Side-chain replacements in an antibody against an XRE family regulator

The target was a DNA-binding XRE family transcriptional regulator from Eubacteriales: MDKININYVEIGNRIRTAREAQGLTQEEASEKCDITTAFYGNIERGDRKMSVETLFKISIGLGVSADTLLFGKVSQKSEEALRLLLGIQGKVDEKQFEKYLLIIKNIATIIERL

The starting binder was an antibody Fv: VH: QITLKESGPTLVKPTQTLTLTCTFSGFSLSRRFLGFSWIRQPPGKALEWLASIDSNDKKSNNPSLKSRLTVTKDTSKNQVVLTMTNMDPVDTATYYCARIRPLSYGGLVFDVWGQGTLVTVSS VL: DIQMTQSPSSLSTSVGDRVTITCRASQGVSNRLAWYQQKPGKAPKLLIYAAFLLKSGVASRFSGSGSGTDFTFTISSLQPEDVATYFCQQSLGGTATFGQGTKLEIK

Structure prediction before any mutation:
Amino acid sequence: MDKININYVEIGNRIRTAREAQGLTQEEASEKCDITTAFYGNIERGDRKMSVETLFKISIGLGVSADTLLFGKVSQKSEEALRLLLGIQGKVDEKQFEKYLLIIKNIATIIERL
Amino acid sequence: QITLKESGPTLVKPTQTLTLTCTFSGFSLSRRFLGFSWIRQPPGKALEWLASIDSNDKKSNNPSLKSRLTVTKDTSKNQVVLTMTNMDPVDTATYYCARIRPLSYGGLVFDVWGQGTLVTVSS
Amino acid sequence: DIQMTQSPSSLSTSVGDRVTITCRASQGVSNRLAWYQQKPGKAPKLLIYAAFLLKSGVASRFSGSGSGTDFTFTISSLQPEDVATYFCQQSLGGTATFGQGTKLEIK
Repeated sequence: MDKININYVEIGNRIRTAREAQGLTQEEASEKCDITTAFYGNIERGDRKMSVETLFKISIGLGVSADTLLFGKVSQKSEEALRLLLGIQGKVDEKQFEKYLLIIKNIATIIERL
Repeated sequence: QITLKESGPTLVKPTQTLTLTCTFSGFSLSRRFLGFSWIRQPPGKALEWLASIDSNDKKSNNPSLKSRLTVTKDTSKNQVVLTMTNMDPVDTATYYCARIRPLSYGGLVFDVWGQGTLVTVSS
Repeated sequence: DIQMTQSPSSLSTSVGDRVTITCRASQGVSNRLAWYQQKPGKAPKLLIYAAFLLKSGVASRFSGSGSGTDFTFTISSLQPEDVATYFCQQSLGGTATFGQGTKLEIK
């Protein structure tokens, strides 16, 4: 029936949206992502396929999860919650952090069922 | 791209206050995205992070050095300044300034370093 | 305070050999680990960040792996210009701690 198809134009559009939401130029965003501005521009237009390494560079450079960039299904509130959780990660031990993530995941699941 | 250069005294007496200046240059970067750290290295020893000032002017200091450290940034002069009080011979080291990579999720990663300046503390 | 311990402290090997250096954190640092190269009399140079991401312009023979507490740095085929001291550094939160370094020499 259907093949799994990666739409690099849609991924590029999500990257551009993340950049514009932060008020960044392409030059500023490419610097944050540790790639050339020309390559960054091609990625935003969907003109270049990116490696997994490049996707992760963009993810940590712009502060947007790779899952959001690939699939676009995470709300703004979920992105903000993730940023807060990552800020906490350095302040609690790993077991406490995993419990925290589990609690957040369970709350999100309950909300979706309402 | 961005370059960094440390300047200041090379010889300081015990109890004196050290003031080091890092001058940065590189036209293409928004100053709002420039964060910097000071790191030192005693001869033959490990690097030790001292203090940081991020692109939002938020400061952090190495807790083991407490209030001995002050870091300031003046983007109009392209300068980052470290002040370290009550110098002691054990503080003899090469002092580096470094740029913090402007990662949204990355923590303190130092991607551009100055050449460093050796500061000797002796009577 | 997060302590970083490198192994070995020094290493002597031949051009073309595979080099492996390890770094252990006293507590979990997620993927927040960087590797630096420092040649004698020079400032450190960032090679790898986020445990495995190669800094732009760094040769592809350098690689990193690991997460949590145990990390590995690899040079796939040692070149003469790779003679240096290598440091790991945790980058978690608002602090930074460096390993004691690994001095790499050629036989």

Residues are numbered sequentially along each chain, not by an antibody scheme. All structures and binding effects were predicted from computer models, and none was measured.

The site spanned two stretches of target helix and their adjoining loops. One was charged, with Glu28, Glu31 and Lys32 leading to Asp34. The other offered hydrophobic Phe56 and Ile60, along with backbone groups available for hydrogen bonding. The antibody's CDR-H3 and CDR-L2 loops each bridged the two. Every variant was compared with its parent, the best design at that point.

The first variant combined heavy-chain Pro102 to Lys and Leu103 to Asn, and was predicted to reduce affinity. In CDR-H3, proline had rested against target Lys32 and made a backbone hydrogen bond to it, whereas lysine hardly reached it. Asparagine still met target Ile60, but offered it a polar group. The pose shifted, and either replacement could have been responsible. Neither was kept.

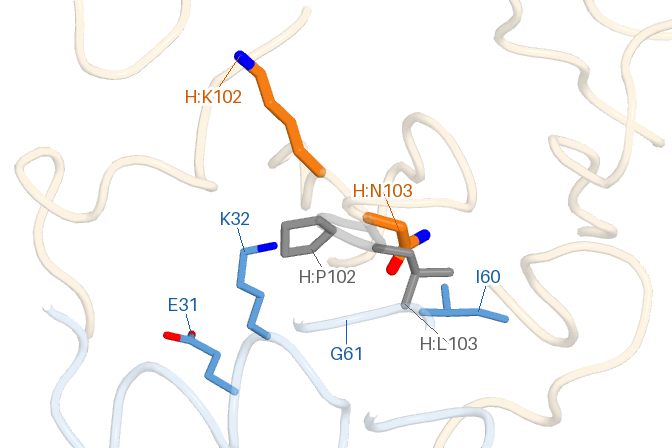
Heavy-chain Pro102 to Lys and Leu103 to Asn near target Lys32 and Ile60, with old side chains gray, new ones orange and target residues blue. Here and below, any dashes link polar atoms that lie close in one sampled model; only those that persist from model to model count as bonds in the text.

For heavy-chain Arg99 to Phe with Ser104 to Thr, the predicted outcome was a loss of affinity. Threonine preserved serine's hydrogen bonds, but phenylalanine gave up the salt bridge to target Glu31 and found no steady partner. Light-chain Lys55 also lost its bridge to target Asp34. The missing charge pairs were a plausible cause, though the replacements were not separated here.

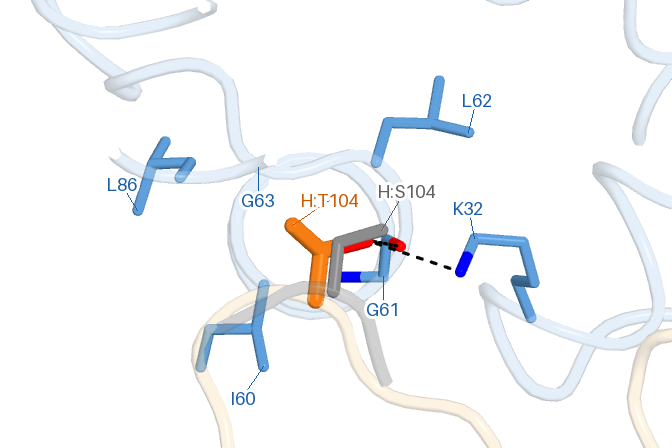
Heavy-chain Ser104 to Thr near target Lys32 and Gly61, with the old binder laid onto the new pose.

Heavy-chain Ser104 to Arg was evaluated next, and the computed call was unfavorable. Arginine retained the backbone bond to target Ile60 but lost serine's hydrogen bonds to target Lys32 and Gly61. A positive charge may have been unwelcome so near that lysine. The starting design remained the parent.

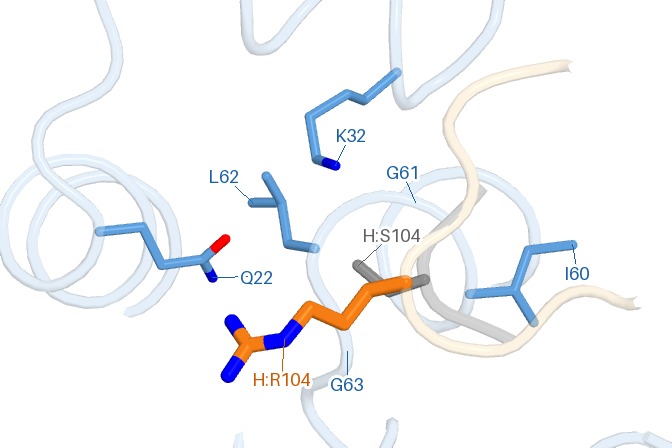
Heavy-chain Ser104 to Arg beside target Lys32, Ile60 and Gly61.

With light-chain Arg32 to Trp, recognition of the target was expected to improve. This CDR-L1 arginine had only grazed target Leu86 and Gln89. In a shifted pose, tryptophan lay against target Ile60, whose hydrophobic side chain probably suited the broad ring. This variant became the parent.

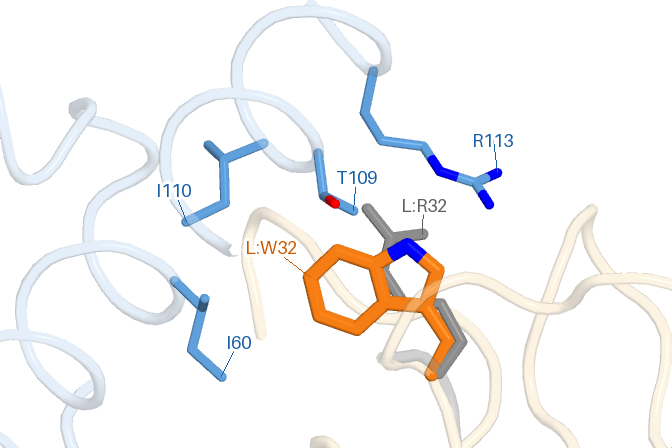
Light-chain Arg32 to Trp near target Ile60 and Ile110, with the old binder laid onto the new pose.

Heavy-chain Ser104 to Glu was modelled as affinity-neutral. Glutamate kept the backbone bond to target Ile60 and formed a salt bridge with target Lys32, while the hydrogen bond to Gly61 disappeared. The cost of stripping water from a charge may have offset the new pairing. Serine stayed.

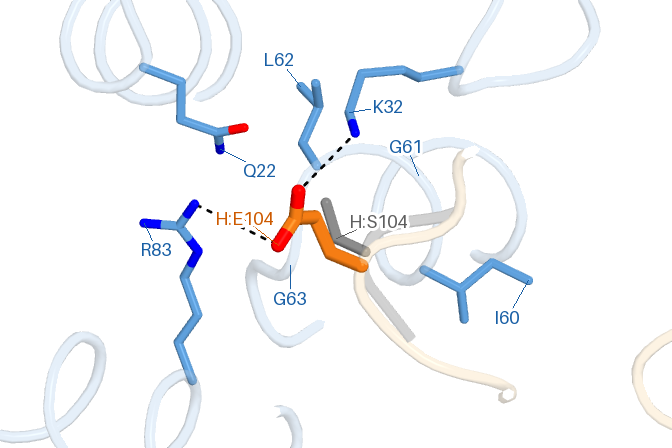
Heavy-chain Ser104 to Glu near target Lys32 and Gly61, with the old binder laid onto the new pose.

For light-chain Lys55 to Glu, the prediction was weaker binding. The CDR-L2 lysine had formed a salt bridge with target Asp34, and glutamate put like charges side by side. Repulsion likely explained the result, even though heavy-chain Arg101 took up a bridge to that aspartate. Lysine was retained.

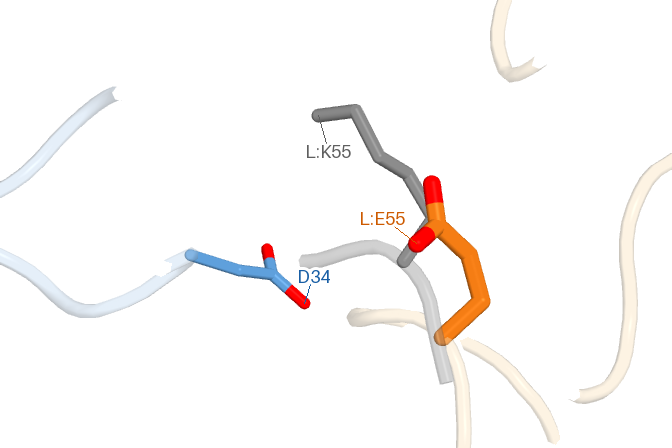
Light-chain Lys55 to Glu beside target Asp34.

The computed verdict on light-chain Leu53 to Val was unfavorable. Leucine had spanned target Glu53, Phe56 and Lys57, while the shorter valine no longer reached Glu53. Fuller coverage of this helix seemed to matter, and leucine stayed.

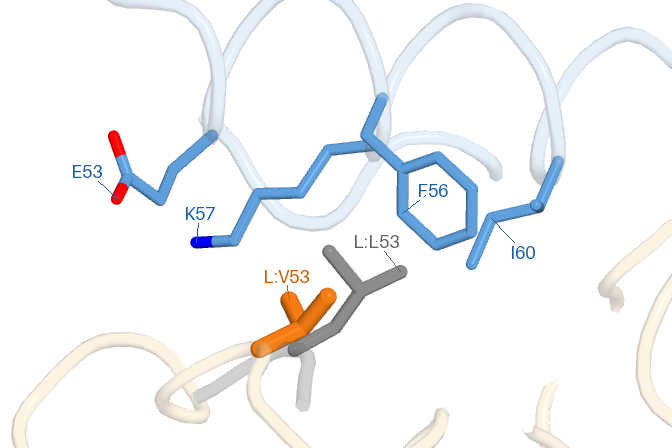
Light-chain Leu53 to Val against target Glu53, Phe56 and Lys57.

With light-chain Phe52 to Val, recognition was expected to continue about unaltered. Valine still touched target Phe56, and light-chain Ala50 joined it there, suggesting that an aromatic ring was not essential to this contact. The parent was unchanged.

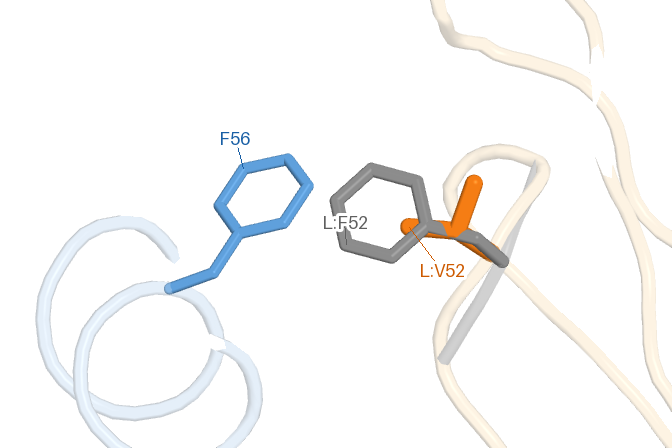
Light-chain Phe52 to Val beside target Phe56, with the old binder laid onto the new pose.

Light-chain Leu92 to Gly was predicted to be affinity-neutral. This CDR-L3 leucine had no steady target contact in the parent, and glycine had none either, so there was apparently little to lose. The replacement was not kept.

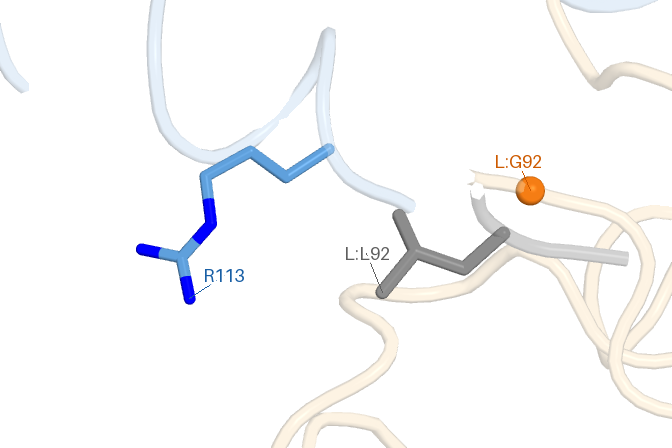
Light-chain Leu92 to Gly near target Arg113, with the old binder laid onto the new pose.

For light-chain Trp32 to Tyr, the modelled outcome was a loss of affinity. The pose shifted, and tyrosine met target Gln89 and Gly90 instead of Ile60. Light-chain Tyr49 also lost touch with that isoleucine. Being aromatic was apparently not enough, and tryptophan stayed.

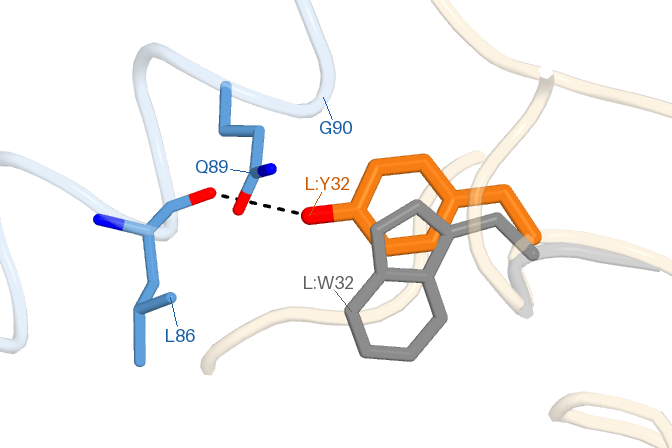
Light-chain Trp32 to Tyr near target Gln89 and Gly90, with the old binder laid onto the new pose.

Light-chain Ser56 to Lys drew a favorable binding prediction. Lysine preserved the backbone hydrogen bond to target Asp34 and extended the contact to target Ile35. No new salt bridge appeared, so its longer reach may have mattered more than its charge. It was carried forward.

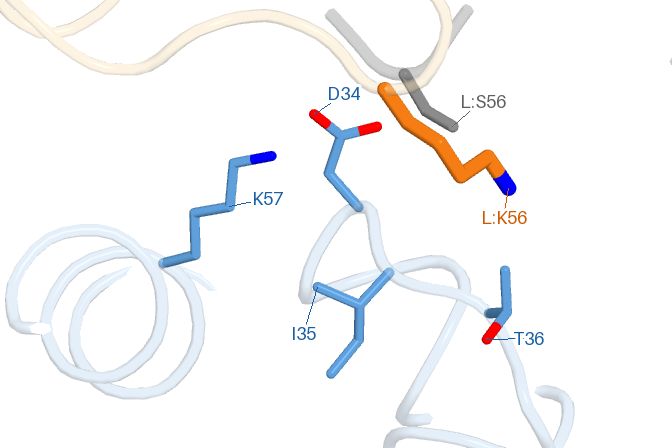
Light-chain Ser56 to Lys beside target Asp34 and Ile35.

After heavy-chain Tyr105 to Ile, recognition was expected to stay much the same. Isoleucine kept the backbone bond to target Ile60 and still lay against Ile60 and Gly63. A hydrogen bond to target Gly63 was lost, perhaps balanced by one gained between heavy-chain Ser104 and target Lys32. The parent stood.

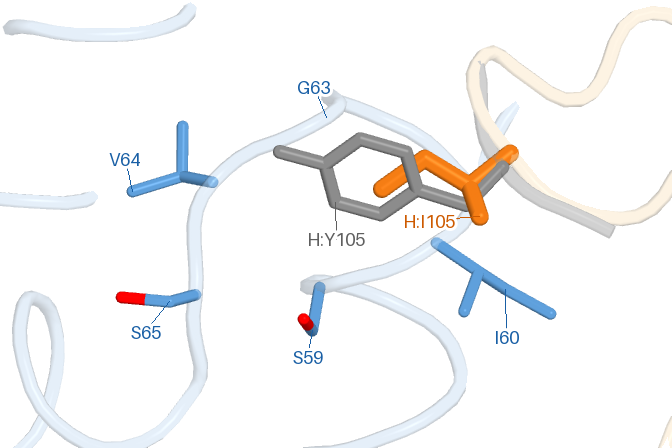
Heavy-chain Tyr105 to Ile beside target Ile60 and Gly63.

The variant pairing heavy-chain Arg101 to Met with Tyr105 to Ile was predicted to enhance affinity. Methionine stayed against target Asp34, giving up arginine's salt bridge there and its hydrogen bond to target Glu31. Isoleucine behaved as before, while heavy-chain Ser104 gained contacts with target Lys32, Gly61 and Leu62. Since isoleucine alone had been neutral, methionine appeared to make the difference, at least in this pairing, perhaps by letting CDR-H3 settle more closely. Both replacements entered the parent.

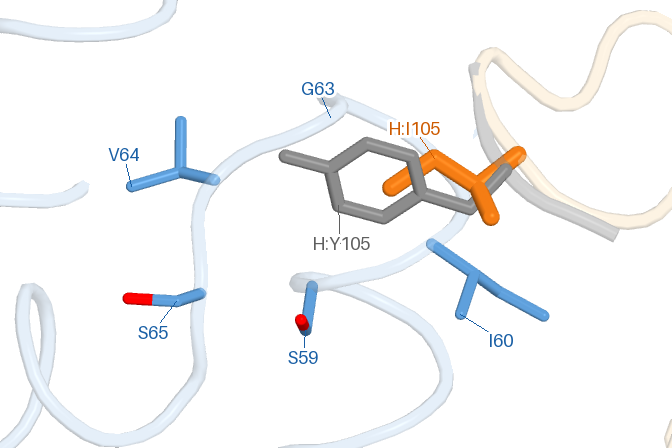
Heavy-chain Tyr105 to Ile in the paired variant, near target Ile60, Gly63 and Val64.

For heavy-chain Arg32 to Thr with light-chain Lys55 to Gln, the predicted outcome was a large loss of affinity. The CDR-H1 arginine had bonded to the backbone of target Gln22 and touched Leu24, while the lysine had paired with target Asp34. The variant could not be placed reliably on the target, so its contacts could not explain the loss or divide the blame. Neither replacement was kept.

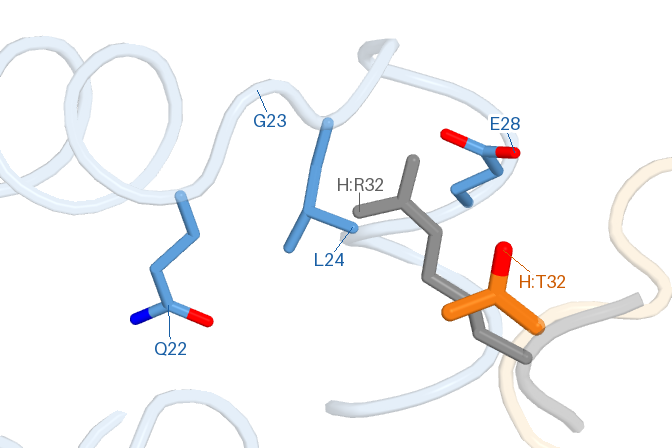
Heavy-chain Arg32 to Thr near target Gln22 and Leu24, with the variant laid onto the parent's pose.

The computed call on light-chain Leu92 to Tyr was neutral. Like leucine and glycine, the larger ring found no lasting partner on the target, and the parent was retained.

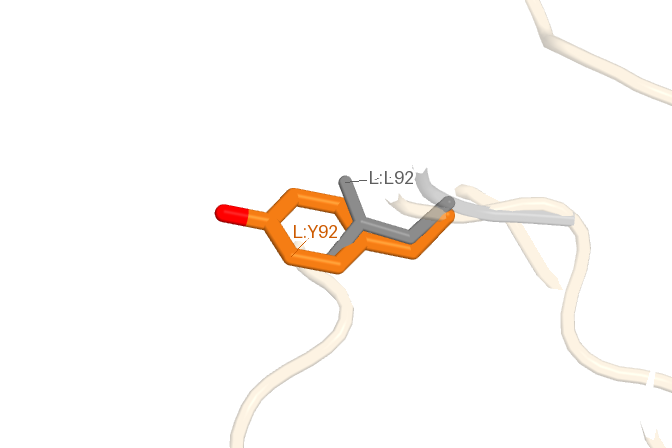
Light-chain Leu92 to Tyr, with the old binder laid onto the new pose and no target residue close enough to draw.

With heavy-chain Ser104 to Thr alone, recognition was expected to remain about the same. Threonine, which also carries a hydroxyl, preserved the hydrogen bonds to target Lys32, Ile60 and Gly61. Its added contact with target Gly63 brought no clear benefit, so serine stayed.

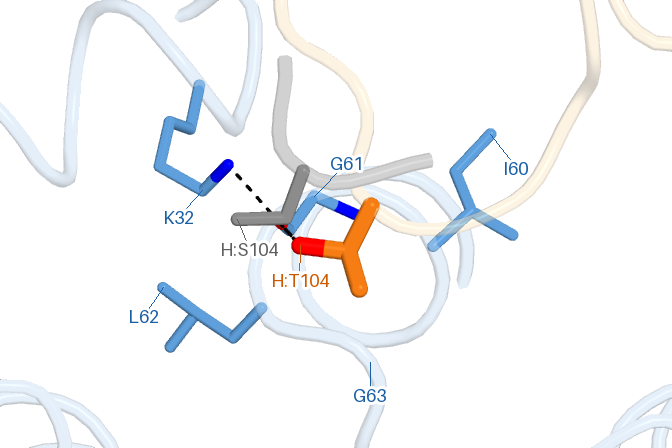
Heavy-chain Ser104 to Thr beside target Lys32, Ile60, Gly61 and Gly63.

The best design carried light-chain Arg32 to Trp and Ser56 to Lys, with heavy-chain Arg101 to Met and Tyr105 to Ile. It was predicted to bind far better than the start, through a confidently modelled interface: VH: QITLKESGPTLVKPTQTLTLTCTFSGFSLSRRFLGFSWIRQPPGKALEWLASIDSNDKKSNNPSLKSRLTVTKDTSKNQVVLTMTNMDPVDTATYYCARIMPLSIGGLVFDVWGQGTLVTVSS VL: DIQMTQSPSSLSTSVGDRVTITCRASQGVSNWLAWYQQKPGKAPKLLIYAAFLLKKGVASRFSGSGSGTDFTFTISSLQPEDVATYFCQQSLGGTATFGQGTKLEIK

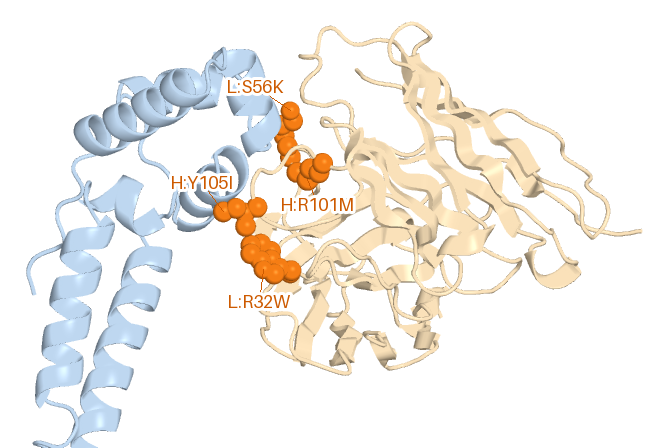
The final complex, with the target pale blue, the binder pale orange and side chains that differ from the start as orange spheres.

On the target's charged stretch, the predictions favored a positive light-chain Lys55 opposite Asp34, with a long light-chain Lys56 reaching toward Ile35. Heavy-chain Arg32, Arg99 and Pro102 also seemed worth keeping, though each was changed only in a pair. More salt bridges were not always better, since uncharged heavy-chain Met101 was preferred alongside Ile105.

Around target Phe56 and Ile60, the predictions favored hydrophobic cover, supplied by light-chain Tyr49, Phe52 and Leu53 and heavy-chain Leu103, together with backbone bonds from heavy-chain positions 104 and 105. Serine, threonine or glutamate served at heavy-chain 104. Tryptophan was preferred at light-chain 32, although its contact with target Ile60 did not persist in the final model. The changes to avoid were a negative charge at light-chain 55, arginine at heavy-chain 104, and the smaller valine and tyrosine at light-chain 53 and 32 respectively.